# Designing a nanobody against a bacterial 4,5-dioxygenase

Target, a bacterial 4,5-dioxygenase (possibly one domain of it): MQVVMVGPQSGVIVQRIKGYHAHVYYDAATMEQARELCEEAARLFPVTMGRMHQKPVGPHPDWSCQLAFGPEVVGVVLPWLALYRKGLVVFMHPETGDELADHRDHAIWMGAVRPLNLSVFGG

Starting nanobody, numbered sequentially along the chain: EVQLVESGGGLVQAGGSLRLFCAASGFTVSSHMMAWLRQAPGKRREWVALIQKDGSTHYADSVKDRFTISRDNAKNTVSLQMNSLKPEDTAIYFCARYYAYRIDLWGQGTQVTVSS

Structure prediction before any mutation:
Amino acid sequence: MQVVMVGPQSGVIVQRIKGYHAHVYYDAATMEQARELCEEAARLFPVTMGRMHQKPVGPHPDWSCQLAFGPEVVGVVLPWLALYRKGLVVFMHPETGDELADHRDHAIWMGAVRPLNLSVFGG
Amino acid sequence: EVQLVESGGGLVQAGGSLRLFCAASGFTVSSHMMAWLRQAPGKRREWVALIQKDGSTHYADSVKDRFTISRDNAKNTVSLQMNSLKPEDTAIYFCARYYAYRIDLWGQGTQVTVSS
Repeated sequence: MQVVMVGPQSGVIVQRIKGYHAHVYYDAATMEQARELCEEAARLFPVTMGRMHQKPVGPHPDWSCQLAFGPEVVGVVLPWLALYRKGLVVFMHPETGDELADHRDHAIWMGAVRPLNLSVFGG
Repeated sequence: EVQLVESGGGLVQAGGSLRLFCAASGFTVSSHMMAWLRQAPGKRREWVALIQKDGSTHYADSVKDRFTISRDNAKNTVSLQMNSLKPEDTAIYFCARYYAYRIDLWGQGTQVTVSS
């Protein structure tokens, strides 16, 4: 089922959100803290945990782990991350089919805003 | 005053079936996202099946196509039909209510033991 969003430019059906990615950022000192957070999310919610990267990948300036989940659980996963990330930076974005806009325009940052390498999306 | 009570657990042979029930009191099950989680010996609790307010359902990969979550709004219950049971399904099964950012209500759990 697709969620149809109608934004401030009313009269135009905005892109549907297919799901969300939340990227938990860490370094060598905080990697085990990040692992515990990500694994707990995957145990409690229908969240898919990706690899624990030990280098910047894609647009991300830090080491990171991706959590992927559907729109049906964003309402519990988002505030859970906000409360339990404890000092970790989390970058979250919807999946609309427009990767550049999702990372640039639709970004949700918890803890701090970090510089993304948007050139990976041709921008 | 609000509570969840699980029942229907027991000992079953591998390949068999069980149906778990979760009776809710003090709130309406259709007003919340509800789930079954399980805790195998020596492991942490993990979600197994989930039903949204709108009735849509989701399953962990390990139980997909074998387990079915449903609810009965007239009886104010949530159930879990478990088919083709395997020894690795052995666990205490908990009914849970999700609210805001957490699971805010748990039942006491019901033991399911699957023997080979």

All structures and binding changes here are predicted by a computational model, and none is measured.

## Mutant 1

Would ordering A100->L give me a better predicted binder than the starting design?

Result: No, a roughly equivalent one. In the binder's CDR3, alanine and leucine alike only graze target G75 and V76, so the extra hydrophobic bulk appears to find nothing to fill. The starting design remains the current lead.

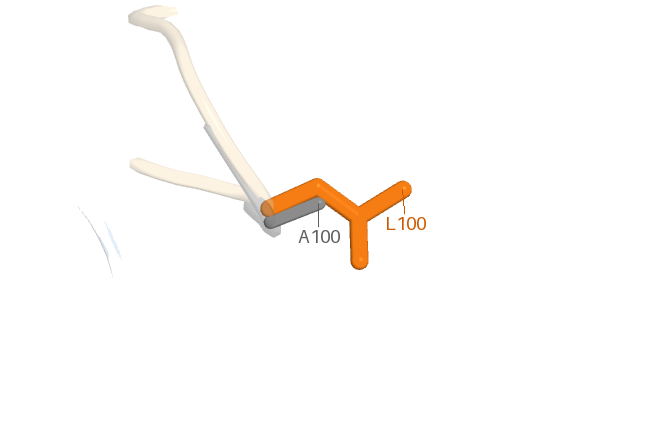
A100->L, with the old side chain gray and the new one orange; target residues, blue in these close-ups, are too distant to appear here. Here and below, any dashes link polar atoms that lie close in one sampled model; some don't hold up in repeat predictions, and the text doesn't count them.

## Mutant 2

Which direction does predicted binding move with M33->V/I103->F?

Result: Downward. In the current lead, M33 of CDR1 rests against target V76, while I103 of CDR3 just brushes target L44. The mutant cannot be placed reliably on the target. Valine may lack methionine's reach, or phenylalanine may be too bulky, but their effects cannot be separated. Neither is kept.

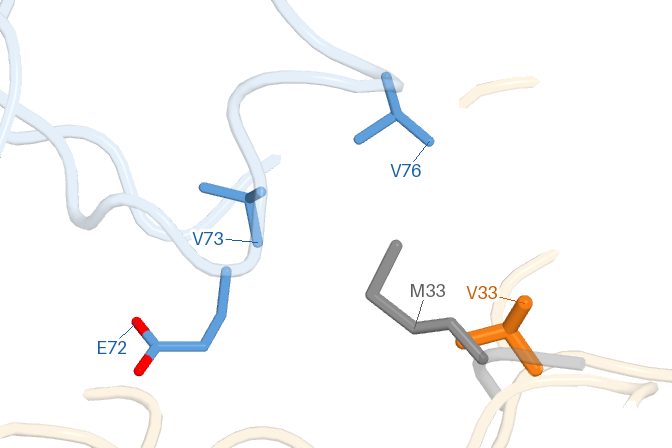
M33->V, shown with target E72, V73 and V76.

## Mutant 3

Give a verdict on Q52->L: tighter, looser, or the same predicted binding?

Result: Tighter. Q52 in CDR2 lies against target E72 and hydrogen-bonds to its backbone. Leucine gives up that bond but keeps the packing, and the binder's framework residue W47 gains a hydrogen bond to the backbone of target A42. A nonpolar side chain may sit better along this loop, letting the binder settle. This mutant becomes the current lead.

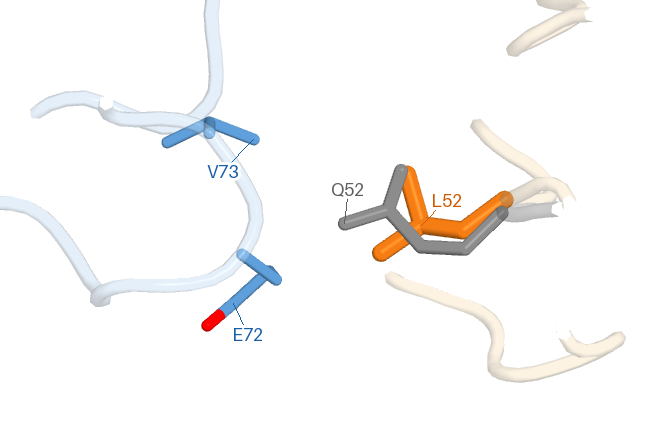
Q52->L, shown with target E72 and V73.

## Mutant 4

Predict the outcome of L50->I/A100->V on complex formation with the target.

Result: Complex formation is predicted to be favored. L50 in CDR2 makes only glancing contact with target P46 in the current lead, whereas isoleucine sits firmly against it. Binder position 100 still only skims target G75 and V76, and binder M33 loses its contact with V76. The fit against proline is a plausible cause, though this pair alone cannot establish that. Both substitutions are carried forward.

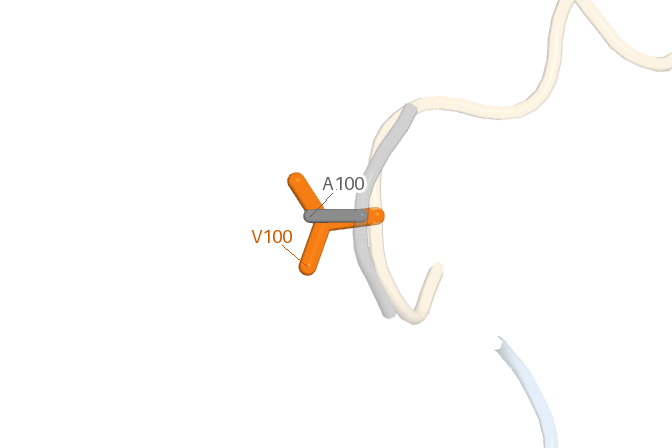
A100->V, with no target residue near enough to be drawn.

## Mutant 5

If we introduced I50->L/Y101->A, should we expect the binder to improve?

Result: No, expect a decline. Leucine at binder position 50 still meets target P46. In CDR3, Y101 covers P79, W80, L83 and Y84 on a target helix, while alanine reaches only P79 and W80. Binder M33 regains target V76. Either the reshaped side chain at 50 or the reduced coverage at 101 could be responsible, and the current lead stays.

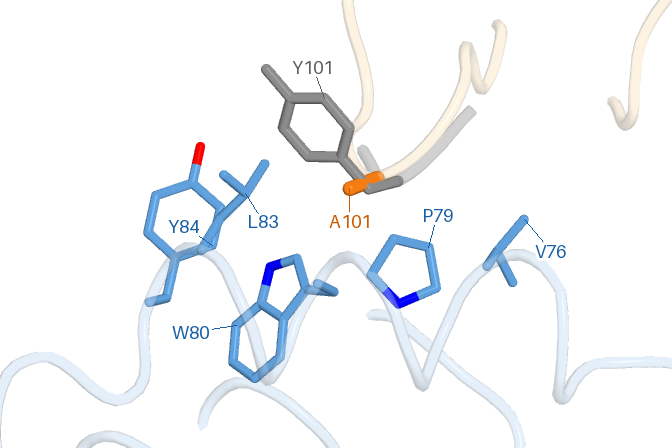
Y101->A, shown with target V76, P79, W80, L83 and Y84.

## Mutant 6

Would ordering Y101->N/R102->K give me a better predicted binder than I have now?

Result: No, a worse one. In CDR3, asparagine keeps target P79, W80 and L83 but loses Y84. The binder's R102 has no consistent contact, and lysine there only grazes Y84; binder M33 again picks up target V76. A polar amide may be a poor match for this hydrophobic patch, although the lysine could also contribute. Both substitutions are dropped.

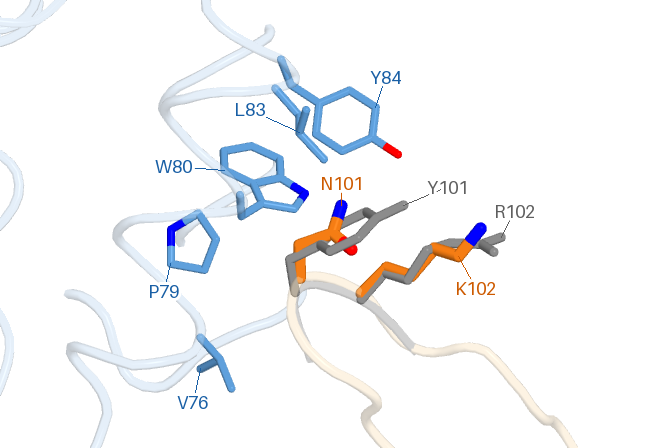
Y101->N/R102->K, shown with target V76, P79, W80, L83 and Y84.

## Mutant 7

Which direction does predicted binding move with M33->L?

Result: Sharply downward. M33 in CDR1 nestles against target V73 in the current lead, and leucine scarcely reaches it. Both side chains are hydrophobic, so shape is the likelier issue: methionine's flexible, unbranched chain may fit where a branched one cannot. That would also agree with the valine in mutant 2. M33 stays.

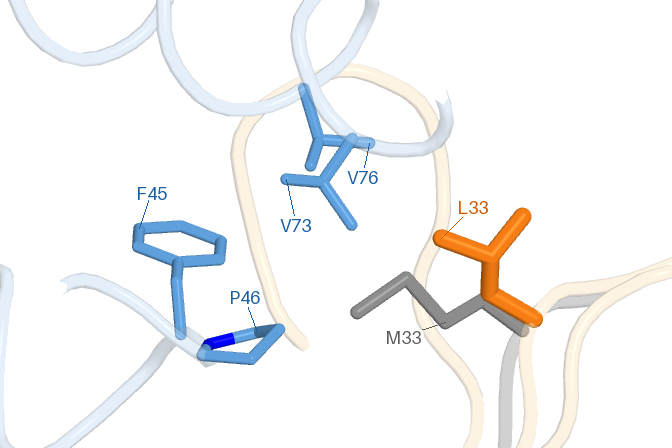
M33->L, shown with target F45, P46, V73 and V76.

## Mutant 8

Give a verdict on Y98->L/Y101->V: tighter, looser, or the same predicted binding?

Result: Much looser. Y98 in CDR3 hydrogen-bonds to the backbone of target L44 and leans on target F45, while binder Y101 covers the helical patch from P79 to Y84. With both aromatic rings gone, the model finds no dependable binding arrangement. Leucine cannot make the side-chain hydrogen bond, which may matter, but the two losses are entangled. The current lead is unchanged.

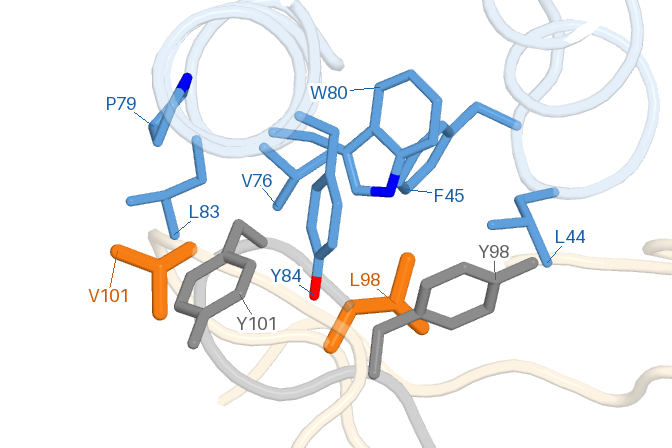
Y98->L/Y101->V, shown with target L44, F45, V76, P79, W80, L83 and Y84.

## Mutant 9

Predict the outcome of H58->A/Y98->F on complex formation with the target.

Result: Complex formation is predicted to be strongly disfavored. H58 in CDR2 lies against target P46 and E72 and hydrogen-bonds to E72. Alanine removes most of that side chain, while phenylalanine at binder position 98 lacks the hydroxyl that can bond to target L44. The mutant's placement is uncertain, so its contacts cannot show which loss matters more. Neither substitution is kept.

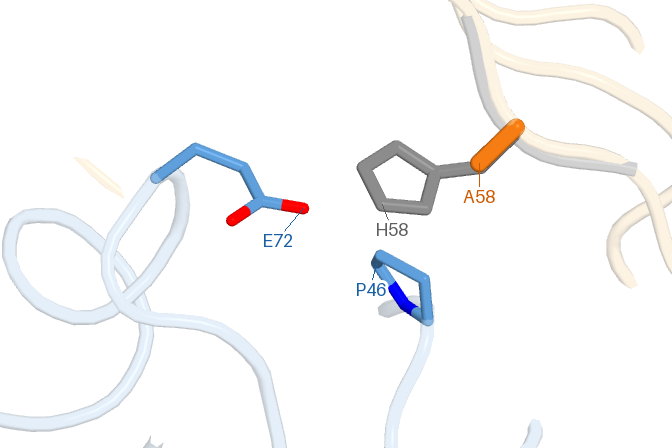
H58->A, with the mutant laid onto the earlier design's pose, shown with target P46 and E72.

## Mutant 10

If we introduced L52->D/Y98->F, should we expect the binder to improve?

Result: No, expect a steep decline, again without a trustworthy predicted arrangement. Aspartate would put a negative charge where binder L52 meets target E72, inviting repulsion, and F98 again lacks the hydroxyl. Every mutant replacing Y98 fares far worse, which suggests its hydrogen bond matters, but each also carries a second substitution. The current lead stays.

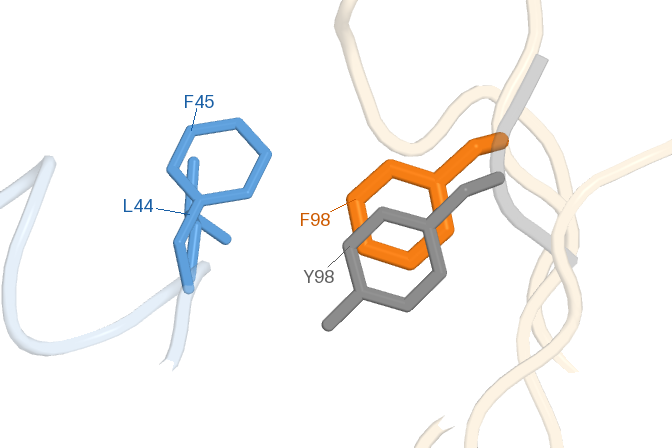
Y98->F, shown with target L44 and F45.

## Mutant 11

Would ordering Y101->A alone give me a better predicted binder than I have now?

Result: No, about an equivalent one. Alanine in CDR3 still contacts target P79, W80 and L83, losing Y84, and binder M33 gains target V76. The large ring thus seems dispensable, perhaps because a small residue lets the loop approach the helix. This shifts suspicion in mutant 5 toward I50->L. The current lead keeps Y101.

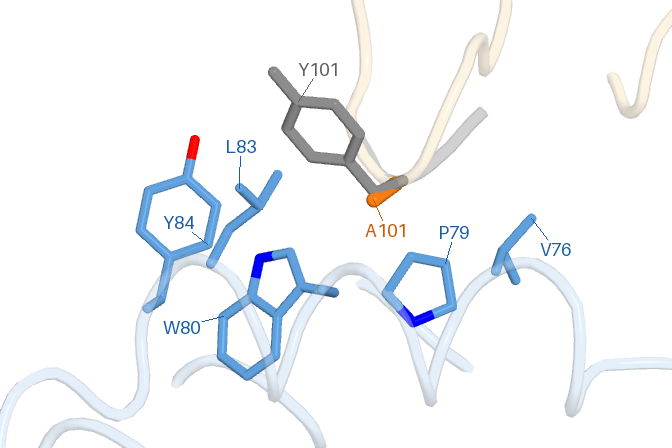
Y101->A, shown with target V76, P79, W80, L83 and Y84.

## Mutant 12

Which direction does predicted binding move with I50->L alone?

Result: Downward. Both isomers contact target P46 from CDR2, so the contacts do not explain the difference. Isoleucine branches nearer the backbone and may fit the proline ring more snugly. The isolated substitution supports a role for position 50 in both the gain of mutant 4 and the decline of mutant 5. I50 stays.

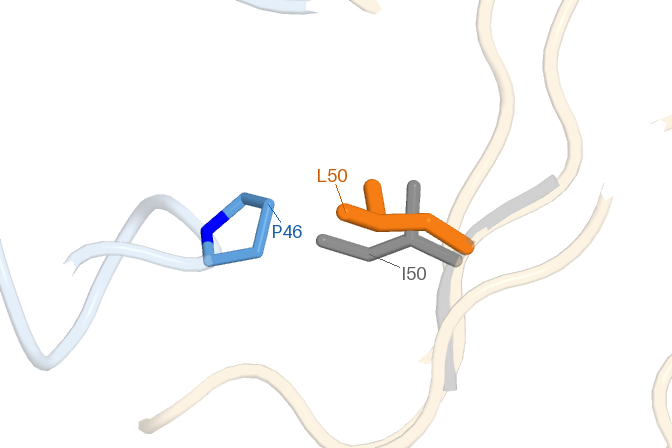
I50->L, shown with target P46.

## Mutant 13

Give a verdict on T57->I/V100->D: tighter, looser, or the same predicted binding?

Result: Tighter. Position 57 in CDR2 has no lasting target contact as either residue, and aspartate at 100 in CDR3 gives up valine's faint touch on target G75 and V76. Binder R44 loses a salt bridge to target E40, and binder Y101 loses target W80 and L83. These contacts do not account for the gain, and neither substitution can be credited alone. The pair joins the current lead.

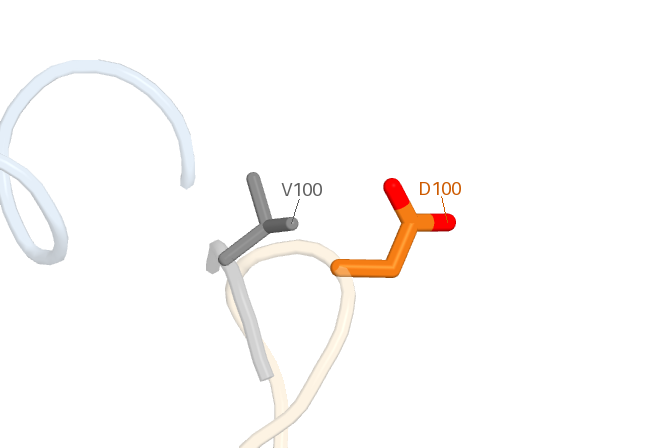
V100->D, with no target residue close enough to appear.

## Mutant 14

Predict the outcome of Y101->A, made in the current lead, on complex formation with the target.

Result: Complex formation is predicted to be favored. Binder Y101 now rests only on target P79, whereas alanine reaches both P79 and W80, and binder M33 gains target V76. The same substitution was neutral in mutant 11, so its value depends on the surrounding sequence. With I57 and D100 present, the ring may be more obstacle than support. A101 is carried forward.

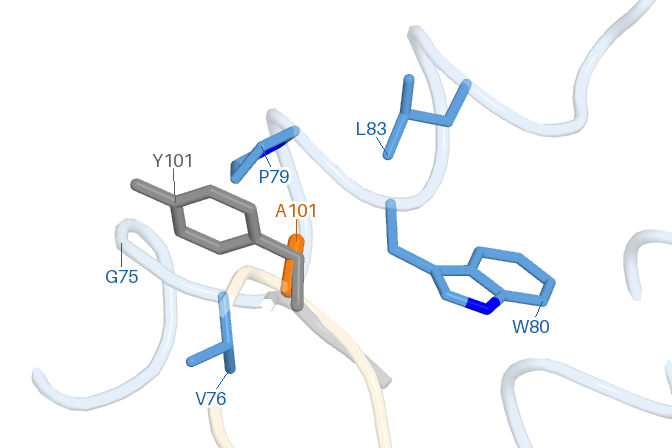
Y101->A, shown with target G75, V76, P79, W80 and L83.

## Mutant 15

If we introduced H58->V, should we expect the binder to improve?

Result: No, expect no meaningful change. Valine in CDR2 keeps contact with target P46 and E72 but cannot make histidine's hydrogen bond to E72. That bond appears dispensable when a compact side chain preserves the packing. The current lead retains H58.

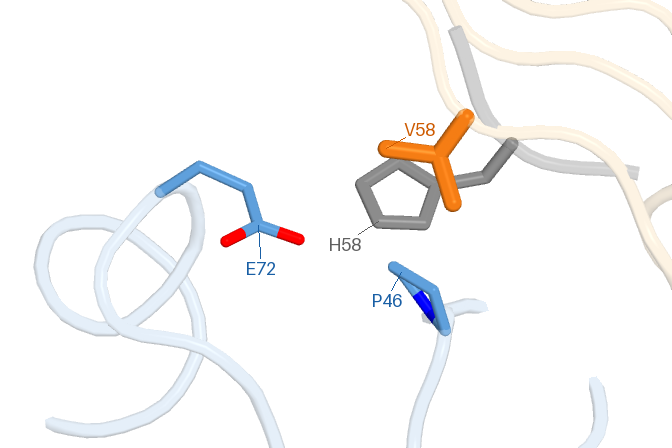
H58->V, shown with target P46 and E72.

## Mutant 16

Would ordering D54->T give me a better predicted binder than I have now?

Result: Yes, a better one. Neither residue at this CDR2 position contacts the target consistently, so no direct interaction explains the gain. Removing a negative charge from the loop that faces target E72 might help, as might a change in loop shape. This mutant becomes the current lead.

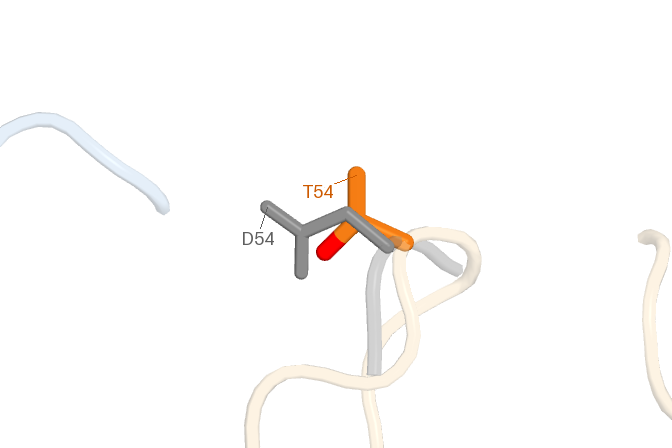
D54->T, with no target residue within range to be drawn.

## Mutant 17

Which direction does predicted binding move with H58->K?

Result: Downward. Lysine in CDR2 keeps contact with target P46 and E72 and replaces the hydrogen bond to E72 with a salt bridge, but binder L52 loses target V73. The charge pair may not repay the cost of confining a long, charged side chain and disturbing nearby packing. H58 stays.

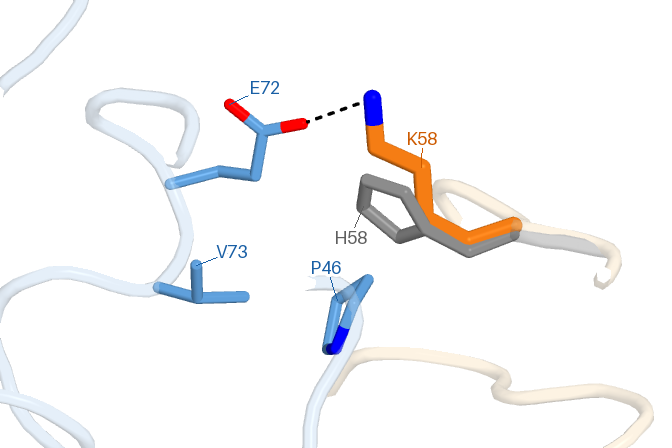
H58->K, shown with target P46, E72 and V73.

## Mutant 18

Give a verdict on I50->T: tighter, looser, or the same predicted binding?

Result: Much looser. I50 in CDR2 sits against target F45 and P46, while the smaller, polar threonine only brushes P46. Binder W47 also loses its packing against target R43 and its hydrogen bonds to the backbone of target A42 and F45. Branching near the backbone is apparently not enough without hydrophobic bulk, which may also steady W47. The substitution is dropped.

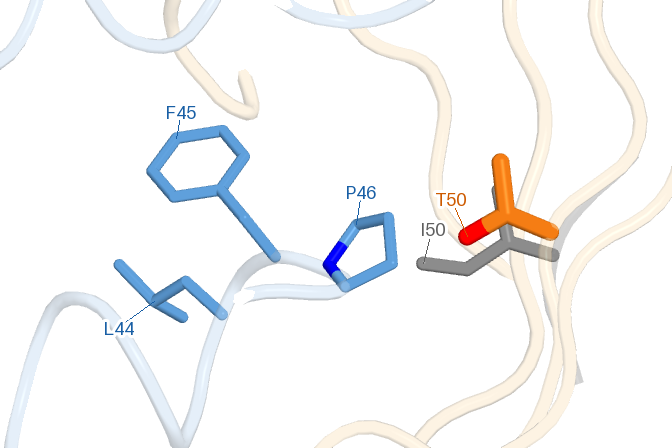
I50->T, shown with target L44, F45 and P46.

## Mutant 19

Predict the outcome of I50->A on complex formation with the target.

Result: Complex formation is predicted to be strongly disfavored. Alanine at this CDR2 position holds on to neither target F45 nor P46, and binder H58 loses its hydrogen bond to target E72. A methyl group probably leaves a gap that loosens neighboring contacts. The current lead keeps I50.

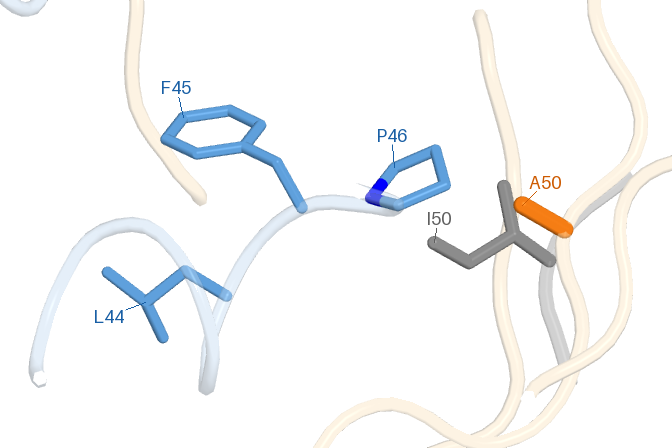
I50->A, shown with target L44, F45 and P46.

## The best design and what the target wants

Mutant 16 is the best design overall. It carries L50->I/Q52->L/D54->T/T57->I/A100->D/Y101->A and is predicted to bind far better than the starting nanobody, with a confidently modelled interface.

Final sequence: EVQLVESGGGLVQAGGSLRLFCAASGFTVSSHMMAWLRQAPGKRREWVAIILKTGSIHYADSVKDRFTISRDNAKNTVSLQMNSLKPEDTAIYFCARYYDARIDLWGQGTQVTVSS

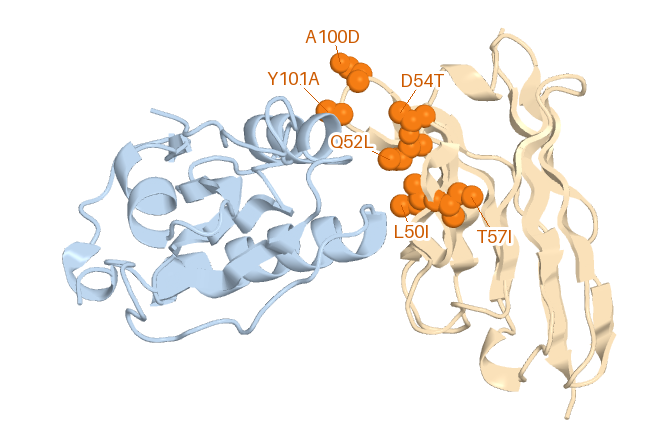
The whole final complex, with the target pale blue, the binder pale orange and side chains that differ from the start as orange spheres.

The predictions favor a close fit around target A42 to P46. The binder's framework W47, never varied, lies along this stretch and hydrogen-bonds to its backbone. Position 50 needs a substantial hydrophobic side chain against target F45 and P46, with isoleucine preferred to leucine, threonine and alanine. Binder Y98, bonded to the backbone of target L44, is worth keeping, although it was never changed alone.

Around target E72, V73 and V76, the predictions favor packing over added polar bonds: flexible methionine at binder position 33, leucine at 52, and histidine or valine at 58. Beside target P79, alanine is preferred at binder position 101 once I57 and D100 are present. That pair and T54 are favored without steady contacts of their own.

The predictions argue against branched residues at 33, small or polar residues at 50, and lysine at 58, even though it forms a salt bridge to the target.